# Changes to a minibinder against MraZ

The target is the transcriptional regulator MraZ, from Mycoplasmatota.

Target sequence: MYGQVERKLDDKNRITLPTLFRDVLGSTFFLTIGFDGNAELRSIENFNEYVSTIEQQSHFNKDARTLRRMILGRAMQLSVDSHGRVLLPKNIIDSLAIQKDIIFIGVGSFVELWAKESYEKMETEYDDEKISQIAQSLVSS

Starting binder: SRLARLKSELELFLKERGPHVEAAERALPSADPETRREIAEFLRDFREAMFIYRLIDRRLRRRAAAQ

Co-folded model of the target and the binder:
């Protein structure tokens, strides 16, 4: 699934899961915190496939074993309530630097979750020349 | 402009590849090592293209609004 949706955290630290993503993620899903200051949301089935791929690689590579440990050690299971909302634990809010506004981004097999301010700051790190070089490399291949 | 041209080229890139992404993701766990590398590169390039496309689009719209 693909798409970008903005939502606001309520006063009880809940966020409405966009309907675009509800059927794909299911009523219970996994959250992992990545290295980019975002989180990744996966359905239980998708998360199990993801872990299986990492486990296969970890038999052959120390870096893959380290990555597996970091991903699985930070994984959390979250649930959608009867109103379509997800409670974000305080440690997740703090880790992602969420103030109020959250951006959900569908990136195929999983959904990214960003604090809006963090996403916008990340974008400012790309000047026109850097953007042009990356875009040119992609379209030329 | 250069960015506007690249945005149009990225849009074609995404439209051409988008229908294959879910099948590629489903094939990844059972693929042999060489096929897995190819799928991973395809998915990485698609994700990067989506990110750069959205970034160009937002930047051009902001510049158009500022005149």
């Amino acid at each position: 699934m693909y798409g970008q949706v903005e939502r606001k955290l309520d006063d009880k630290n809940r966020i409405t899961l966009p309907t675009l993503f509800r059927d794909v993620l299911g009523s219970t899903f996994f959250l992992t915190i990545g290295f980019d200051g975002n989180a990744e949301l996966r359905s239980i089935e998708n998360f199990n496939e993801y872990v299986s791929t990492i486990e296969q690689q970890s038999h052959f590579n120390k870096d893959a074993r380290t990555l597996r440990r970091m991903i699985l050690g930070r994984a959390m299971q979250l649930s959608v309530d009867s109103h379509g909302r997800v409670l974000l634990p305080k440690n997740i809010i703090d880790s992602l630097a969420i103030q109020k506004d959250i951006i959900f981004i569908g990136v195929g097999s999983f959904v990214e979750l960003w604090a809006k301010e963090s996403y916008e700051k990340m974008e400012t790190e790309y000047d026109d020349e850097k953007i042009s070089q990356i875009a040119q490399s992609l379209v030329s291949s | 402009s250069r960015l506007a041209r690249l945005k149009s080229e990225l849009e074609l890139f995404l439209k051409e590849r988008g229908p294959h992404v879910e099948a590629a993701e489903r094939a990844l766990p059972s693929a042999d090592p060489e096929t897995r590398r190819e799928i991973a590169e395809f998915l990485r390039d698609f994700r990067e293209a989506m990110f750069i496309y959205r970034l160009i689009d937002r930047r051009l719209r902001r510049r158009a609004a500022a005149q």

Nothing here is measured at the bench: the structures and all effects on binding are computed predictions.

1. We begin with R2->N in the binder's first helix, which is predicted to be tolerated, with no real gain or loss. Arginine rests against the target's S132, and asparagine hydrogen-bonds to that same serine. One contact seems to stand in for the other, and the starting design stays.

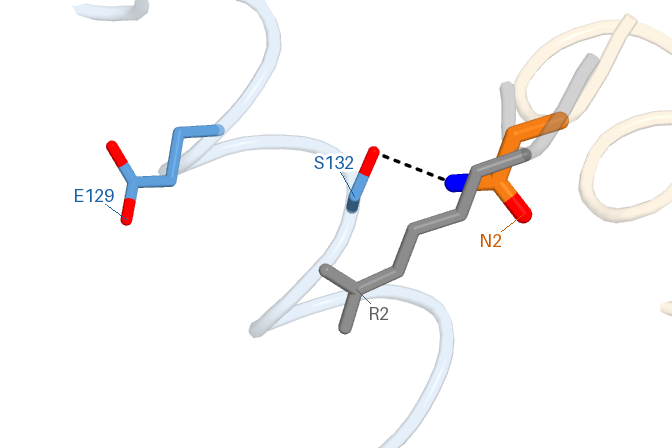
R2->N near the target's E129 and S132, with the old side chain gray, the new one orange and target residues blue. Throughout, dashed lines are the polar contacts of just the one model drawn; the description keeps to bonds found in a majority of the models.

2. In the second helix, R59->L is predicted to be damaging. Arginine forms a salt bridge with the target's D128 and a hydrogen bond to the backbone of Y126. Leucine can do neither and only grazes D128 and I131, which probably explains the loss. R59 stays.

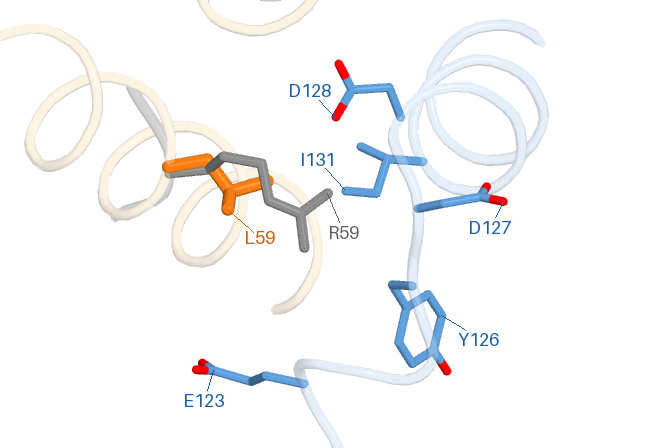
R59->L with the target's Y126, D128 and I131.

3. The prediction for R47->F, also in the second helix, is damaging. Arginine lies against the target's F110, whereas phenylalanine settles on V107. That exchange does not readily explain the result, and the binder keeps R47.

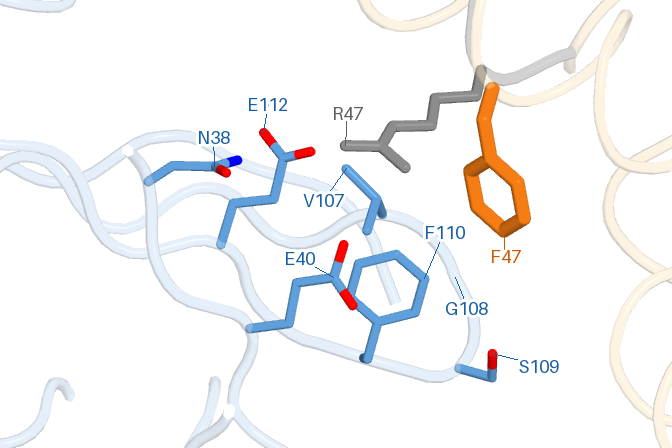
R47->F among the target's E40, V107 and F110.

4. Next comes R54->Y, predicted to be advantageous. From the second helix, arginine only brushes the target's G3, Q4, I105 and G106. Tyrosine lies against G3 and Q4 and hydrogen-bonds to the G3 backbone, plausibly because glycine leaves room for a flat ring to approach the strand. The binder's R58 also gains a salt bridge to the target's E6. This becomes the best design so far.

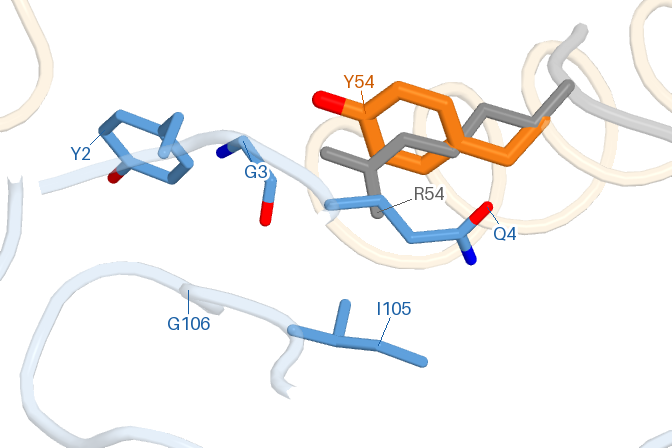
R54->Y beside the target's G3, Q4, I105 and G106.

5. One helical turn along, R58->M is predicted to be severely damaging. Methionine preserves the packing against the target's Y119 and E123 but gives up arginine's salt bridges to E6, E120 and E123. Positive charge appears to be what this acidic cluster needs, and R58 remains.

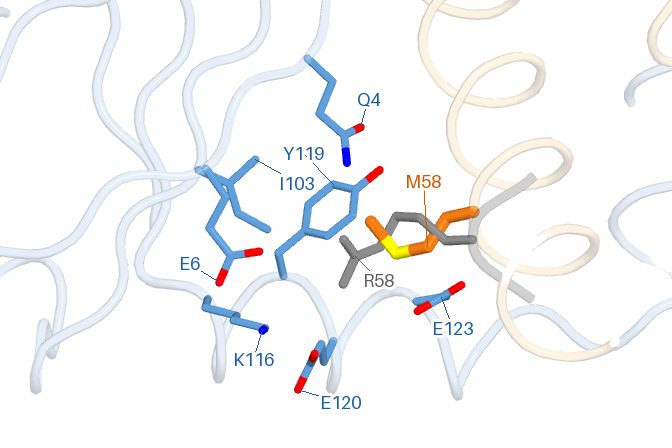
R58->M with the target's E6, Y119, E120 and E123.

6. R63->E, late in the second helix, is predicted to be damaging. The salt bridge to the target's D128 gives way to a close approach of negative charges. Repulsion is the likely cost, despite new bridges from the binder's R26 to the target's E45 and E49. The change is dropped.

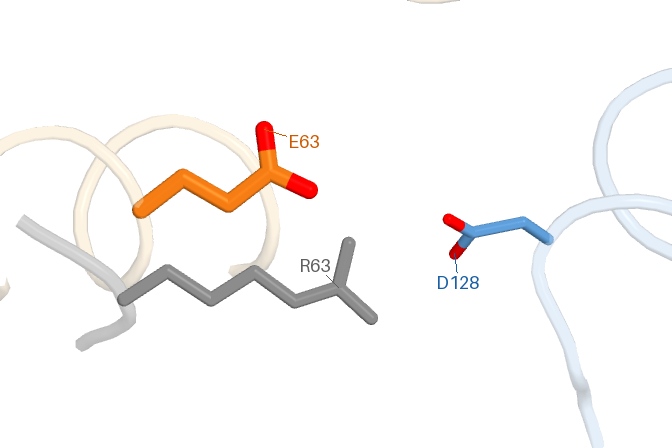
R63->E next to the target's D128.

7. Back in the first helix, E25->Y is predicted to be tolerated, level with the best design so far. Both side chains sit against the target's G108 and S109, while a backbone hydrogen bond moves from S109 to V107. This loop seems to accept a ring without rewarding it, so E25 stays.

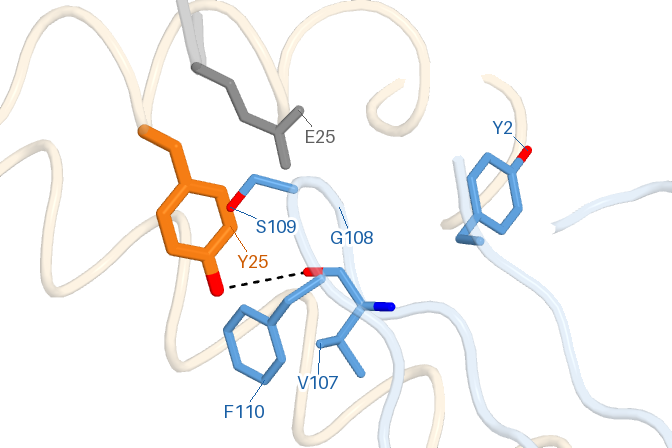
E25->Y by the target's V107, G108 and S109.

8. Reversing the charge there, E25->R, is also tolerated in the prediction, without benefit. Arginine loses touch with the target's G108 but still contacts S109 and hydrogen-bonds to it. Charge apparently matters little here, and the change is not kept.

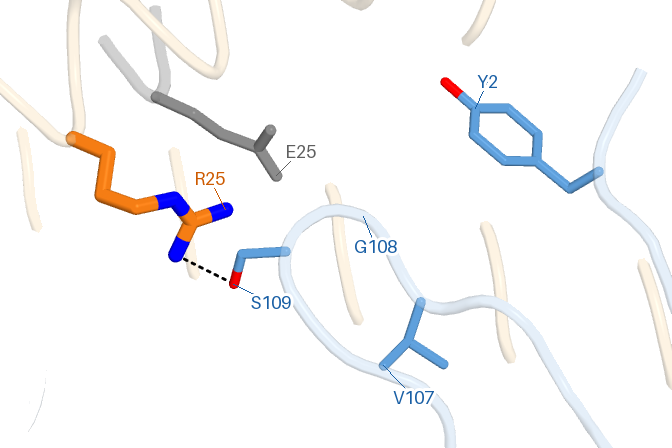
E25->R by the target's G108 and S109.

9. This step combines E25->R, E41->R and E48->L, and is predicted to be neutral. R25 forms a salt bridge with the target's E49, while binder position 41 has no lasting contact either way. L48 meets the target's I134 and L138 as glutamate did, suggesting that the carbon portion of either side chain serves. None is carried forward.

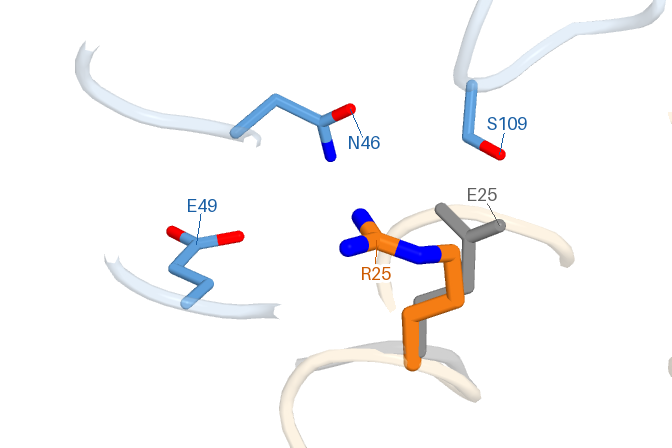
E25->R with the target's N46, E49 and S109, the old binder superimposed on the new pose.

10. R17->N, in the first helix, is predicted to be tolerated but no better. Arginine only skims the target's S141, and asparagine has no stable partner, so there is probably little to lose. The binder's F13 also leaves the target's L138 without evident cost. The best design so far stands.

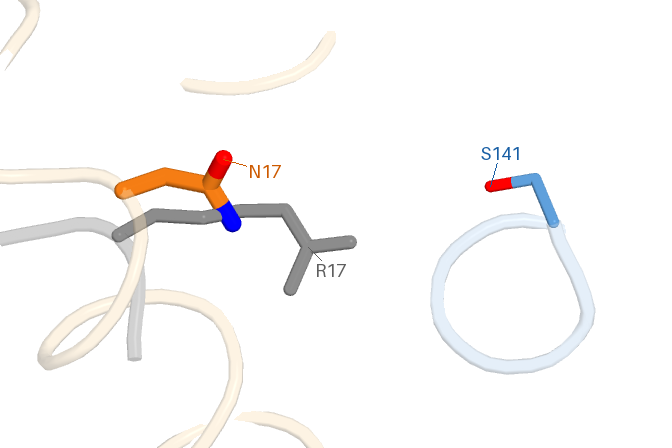
R17->N near the target's S141.

11. For I56->L in the second helix, the predicted effect is neutral. Either isomer rests on the target's I131, so the hydrophobic contact survives. The binder's R2 loses its hold on the target's E129 and S132, with no net penalty. I56 stays.

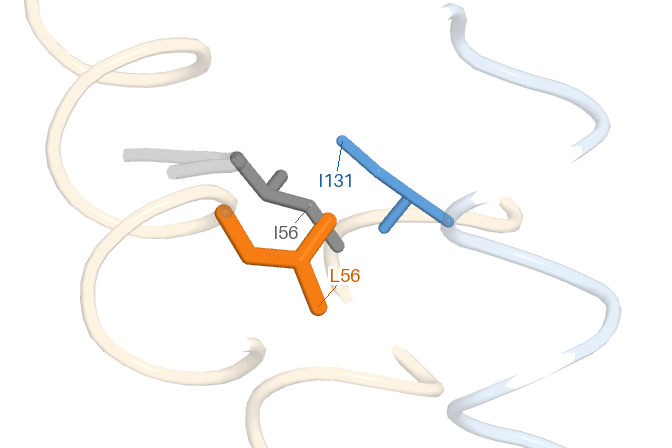
I56->L with the target's I131.

12. M50->K is predicted to be damaging. From the second helix, methionine lies against the target's Y2; lysine keeps that contact and adds V107, while the binder's E25 loses its packing with the target's S109. The contacts offer no clear explanation, though placing a charge among largely nonpolar groups may be costly. M50 is retained.

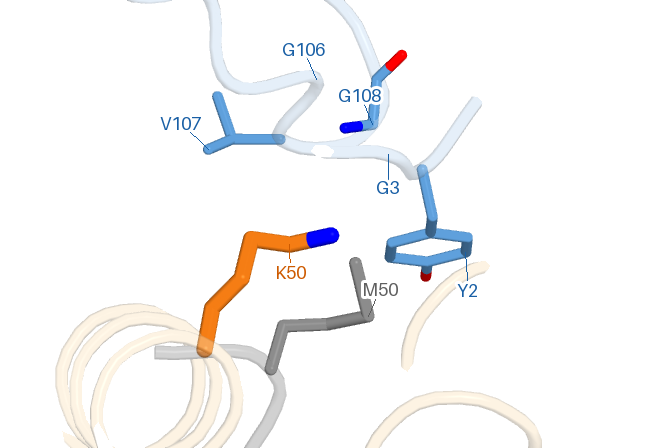
M50->K among the target's Y2, G3 and V107.

13. With Y54->S, the predicted effect is damaging. Serine hydrogen-bonds to the target's Y119 but gives up the packing on G3 and Q4 and the bond to the G3 backbone. Extra packing by the binder's L55 does not compensate, suggesting that tyrosine's fit against the strand matters. Y54 stays.

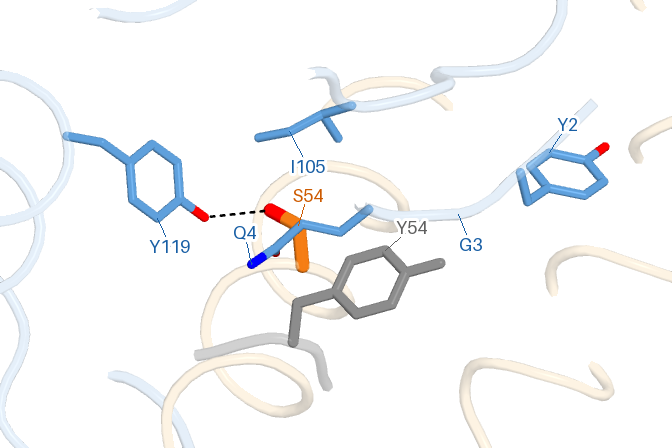
Y54->S with the target's G3, Q4 and Y119.

14. Together, E25->Q, Y54->S and I56->W are predicted to be severely damaging. The original residues meet the target's G108 and S109, G3 and Q4, and I131, respectively, but the variant cannot be placed reliably. Serine is already unfavorable alone, and tryptophan might crowd I131, though we cannot apportion the larger loss. All are discarded.

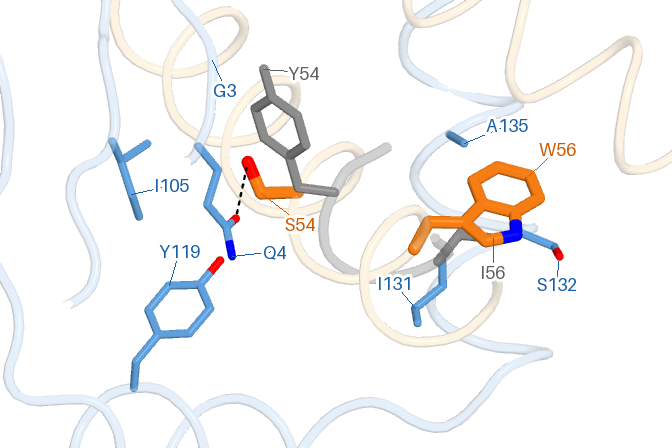
Y54->S and I56->W with the target's G3, Q4, Y119 and I131.

15. The set R2->M, R47->W and R58->V is predicted to be highly damaging, and is not kept. Its placement is too uncertain to read new contacts. It removes arginines that met the target's E129 and S132, V107, and the acidic cluster around E123, respectively. Step 5 makes the loss of R58 a suspect, but the other changes may contribute.

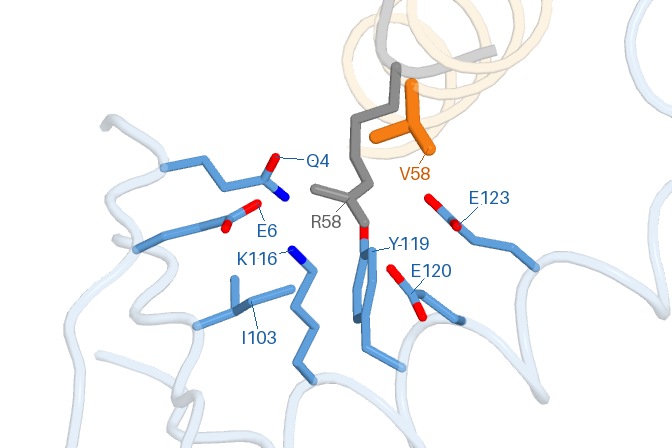
R58->V with the target's E6, E120 and E123, the variant superimposed on the earlier design's pose.

16. Early in the first helix, L3->R is predicted to be damaging. Leucine's packing against the target's D128 becomes a salt bridge, but the binder's R2 loses the target's E129 and S132, and its L6 loses Q136. Since D128 already pairs with the binder's R59 and R63, another arginine may add little while unsettling its neighbors. L3 stays.

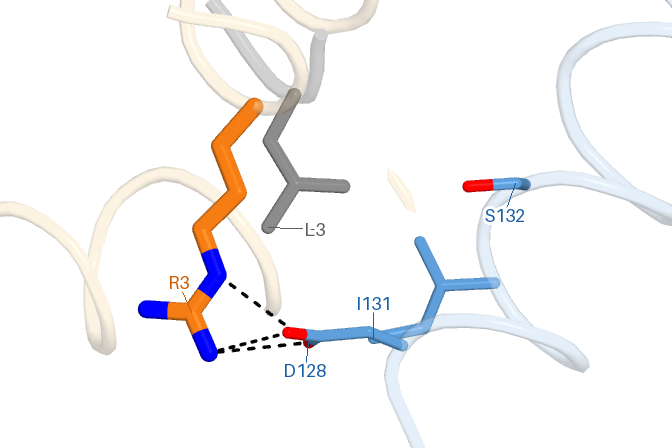
L3->R near the target's D128, I131 and S132.

17. Combining R2->I, L10->D and F51->A gives a severely damaging prediction, and no dependable arrangement of the complex. Beforehand, R2 bridges to the target's E129, L10 nestles against A135, L138 and V139, and F51 against M122 and Y126. A charge on a hydrophobic patch and a missing ring could each hurt, but neither is isolated. The set is dropped.

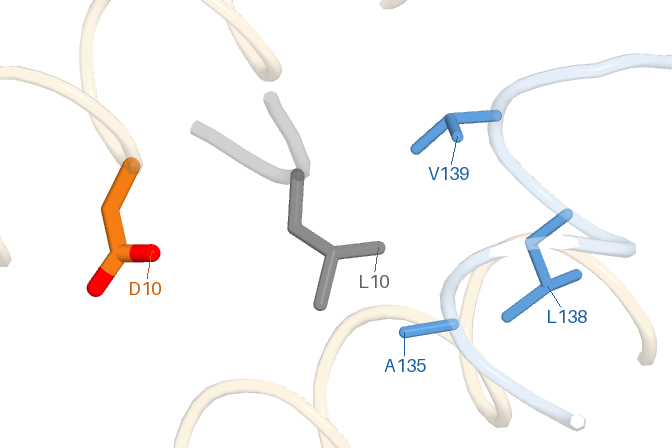
L10->D with the target's A135, L138 and V139, the variant superimposed on the earlier design's pose.

18. Together, L6->F, R17->K and F51->Y are predicted to be advantageous. F6 offers a larger surface to the same target residues as leucine, S132, A135 and Q136, while K17 loses arginine's faint touch on S141. At binder position 51, the ring leaves the target's M122 and Y126 for I105, and tyrosine hydrogen-bonds to E112. Elsewhere, the binder's R58 gains a hydrogen bond to the target's Q4, and the first helix sheds some packing. The aromatic changes look the likelier contributors, though none is tested alone. All three enter the best design so far.

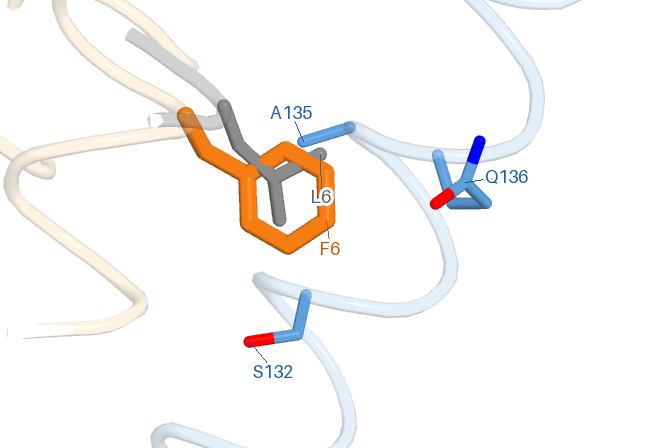
L6->F with the target's S132, A135 and Q136.

19. R2->K, E25->T and L43->A are jointly predicted to be tolerated, without improvement. Lysine still touches the target's S132 but loses the hydrogen bond to it and the bridge to E129. Threonine gives up glutamate's hydrogen bond to the target's Y2, which binder position 43 hardly reaches in either form. These contacts seem dispensable, or offset by new packing elsewhere, and the changes are not adopted.

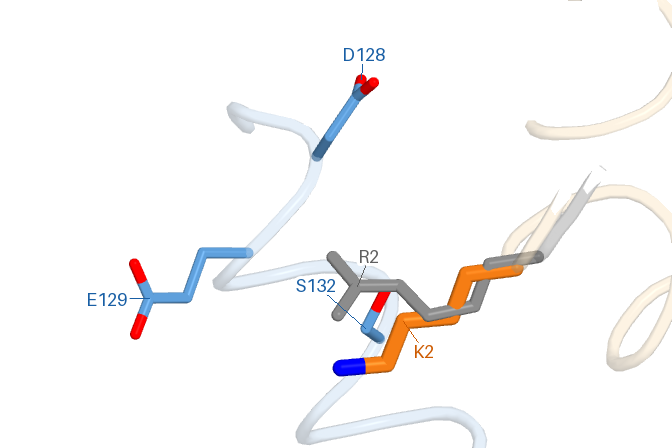
R2->K near the target's D128, E129 and S132.

The best design overall comes from step 18 and carries L6->F, R17->K, F51->Y and R54->Y. It is predicted to be far better than the start, with a confidently modelled interface.

Final binder: SRLARFKSELELFLKEKGPHVEAAERALPSADPETRREIAEFLRDFREAMYIYYLIDRRLRRRAAAQ

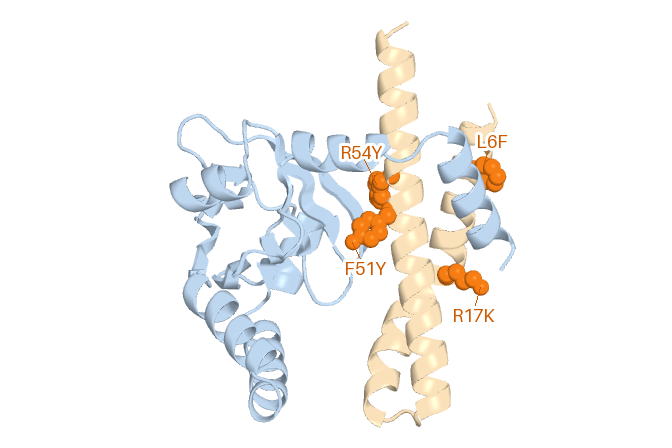
The whole final complex, with the target pale blue, the binder pale orange and side chains that differ from the start as orange spheres.

So what does MraZ want from a binder? The predictions favor arginines along the second helix facing the target's acidic residues: R58 at E6 and E123, and R59 and R63 at D128. They also favor tyrosine at binder position 54, against the target's G3 and Q4 strand. As part of a combined change, they favor F6 against the target's helix around A135, and Y51 reaching I105 and E112.

Around these, the predictions support nonpolar side chains on the binder: L3, M50, isoleucine or leucine at 56, and probably L10. Binder positions 2, 17 and 25 are more permissive. What they disfavor is removing or reversing the charges at 58, 59 and 63, shrinking Y54 to serine, putting phenylalanine at 47, or adding positive charge at 3 or 50, even when that creates a new contact.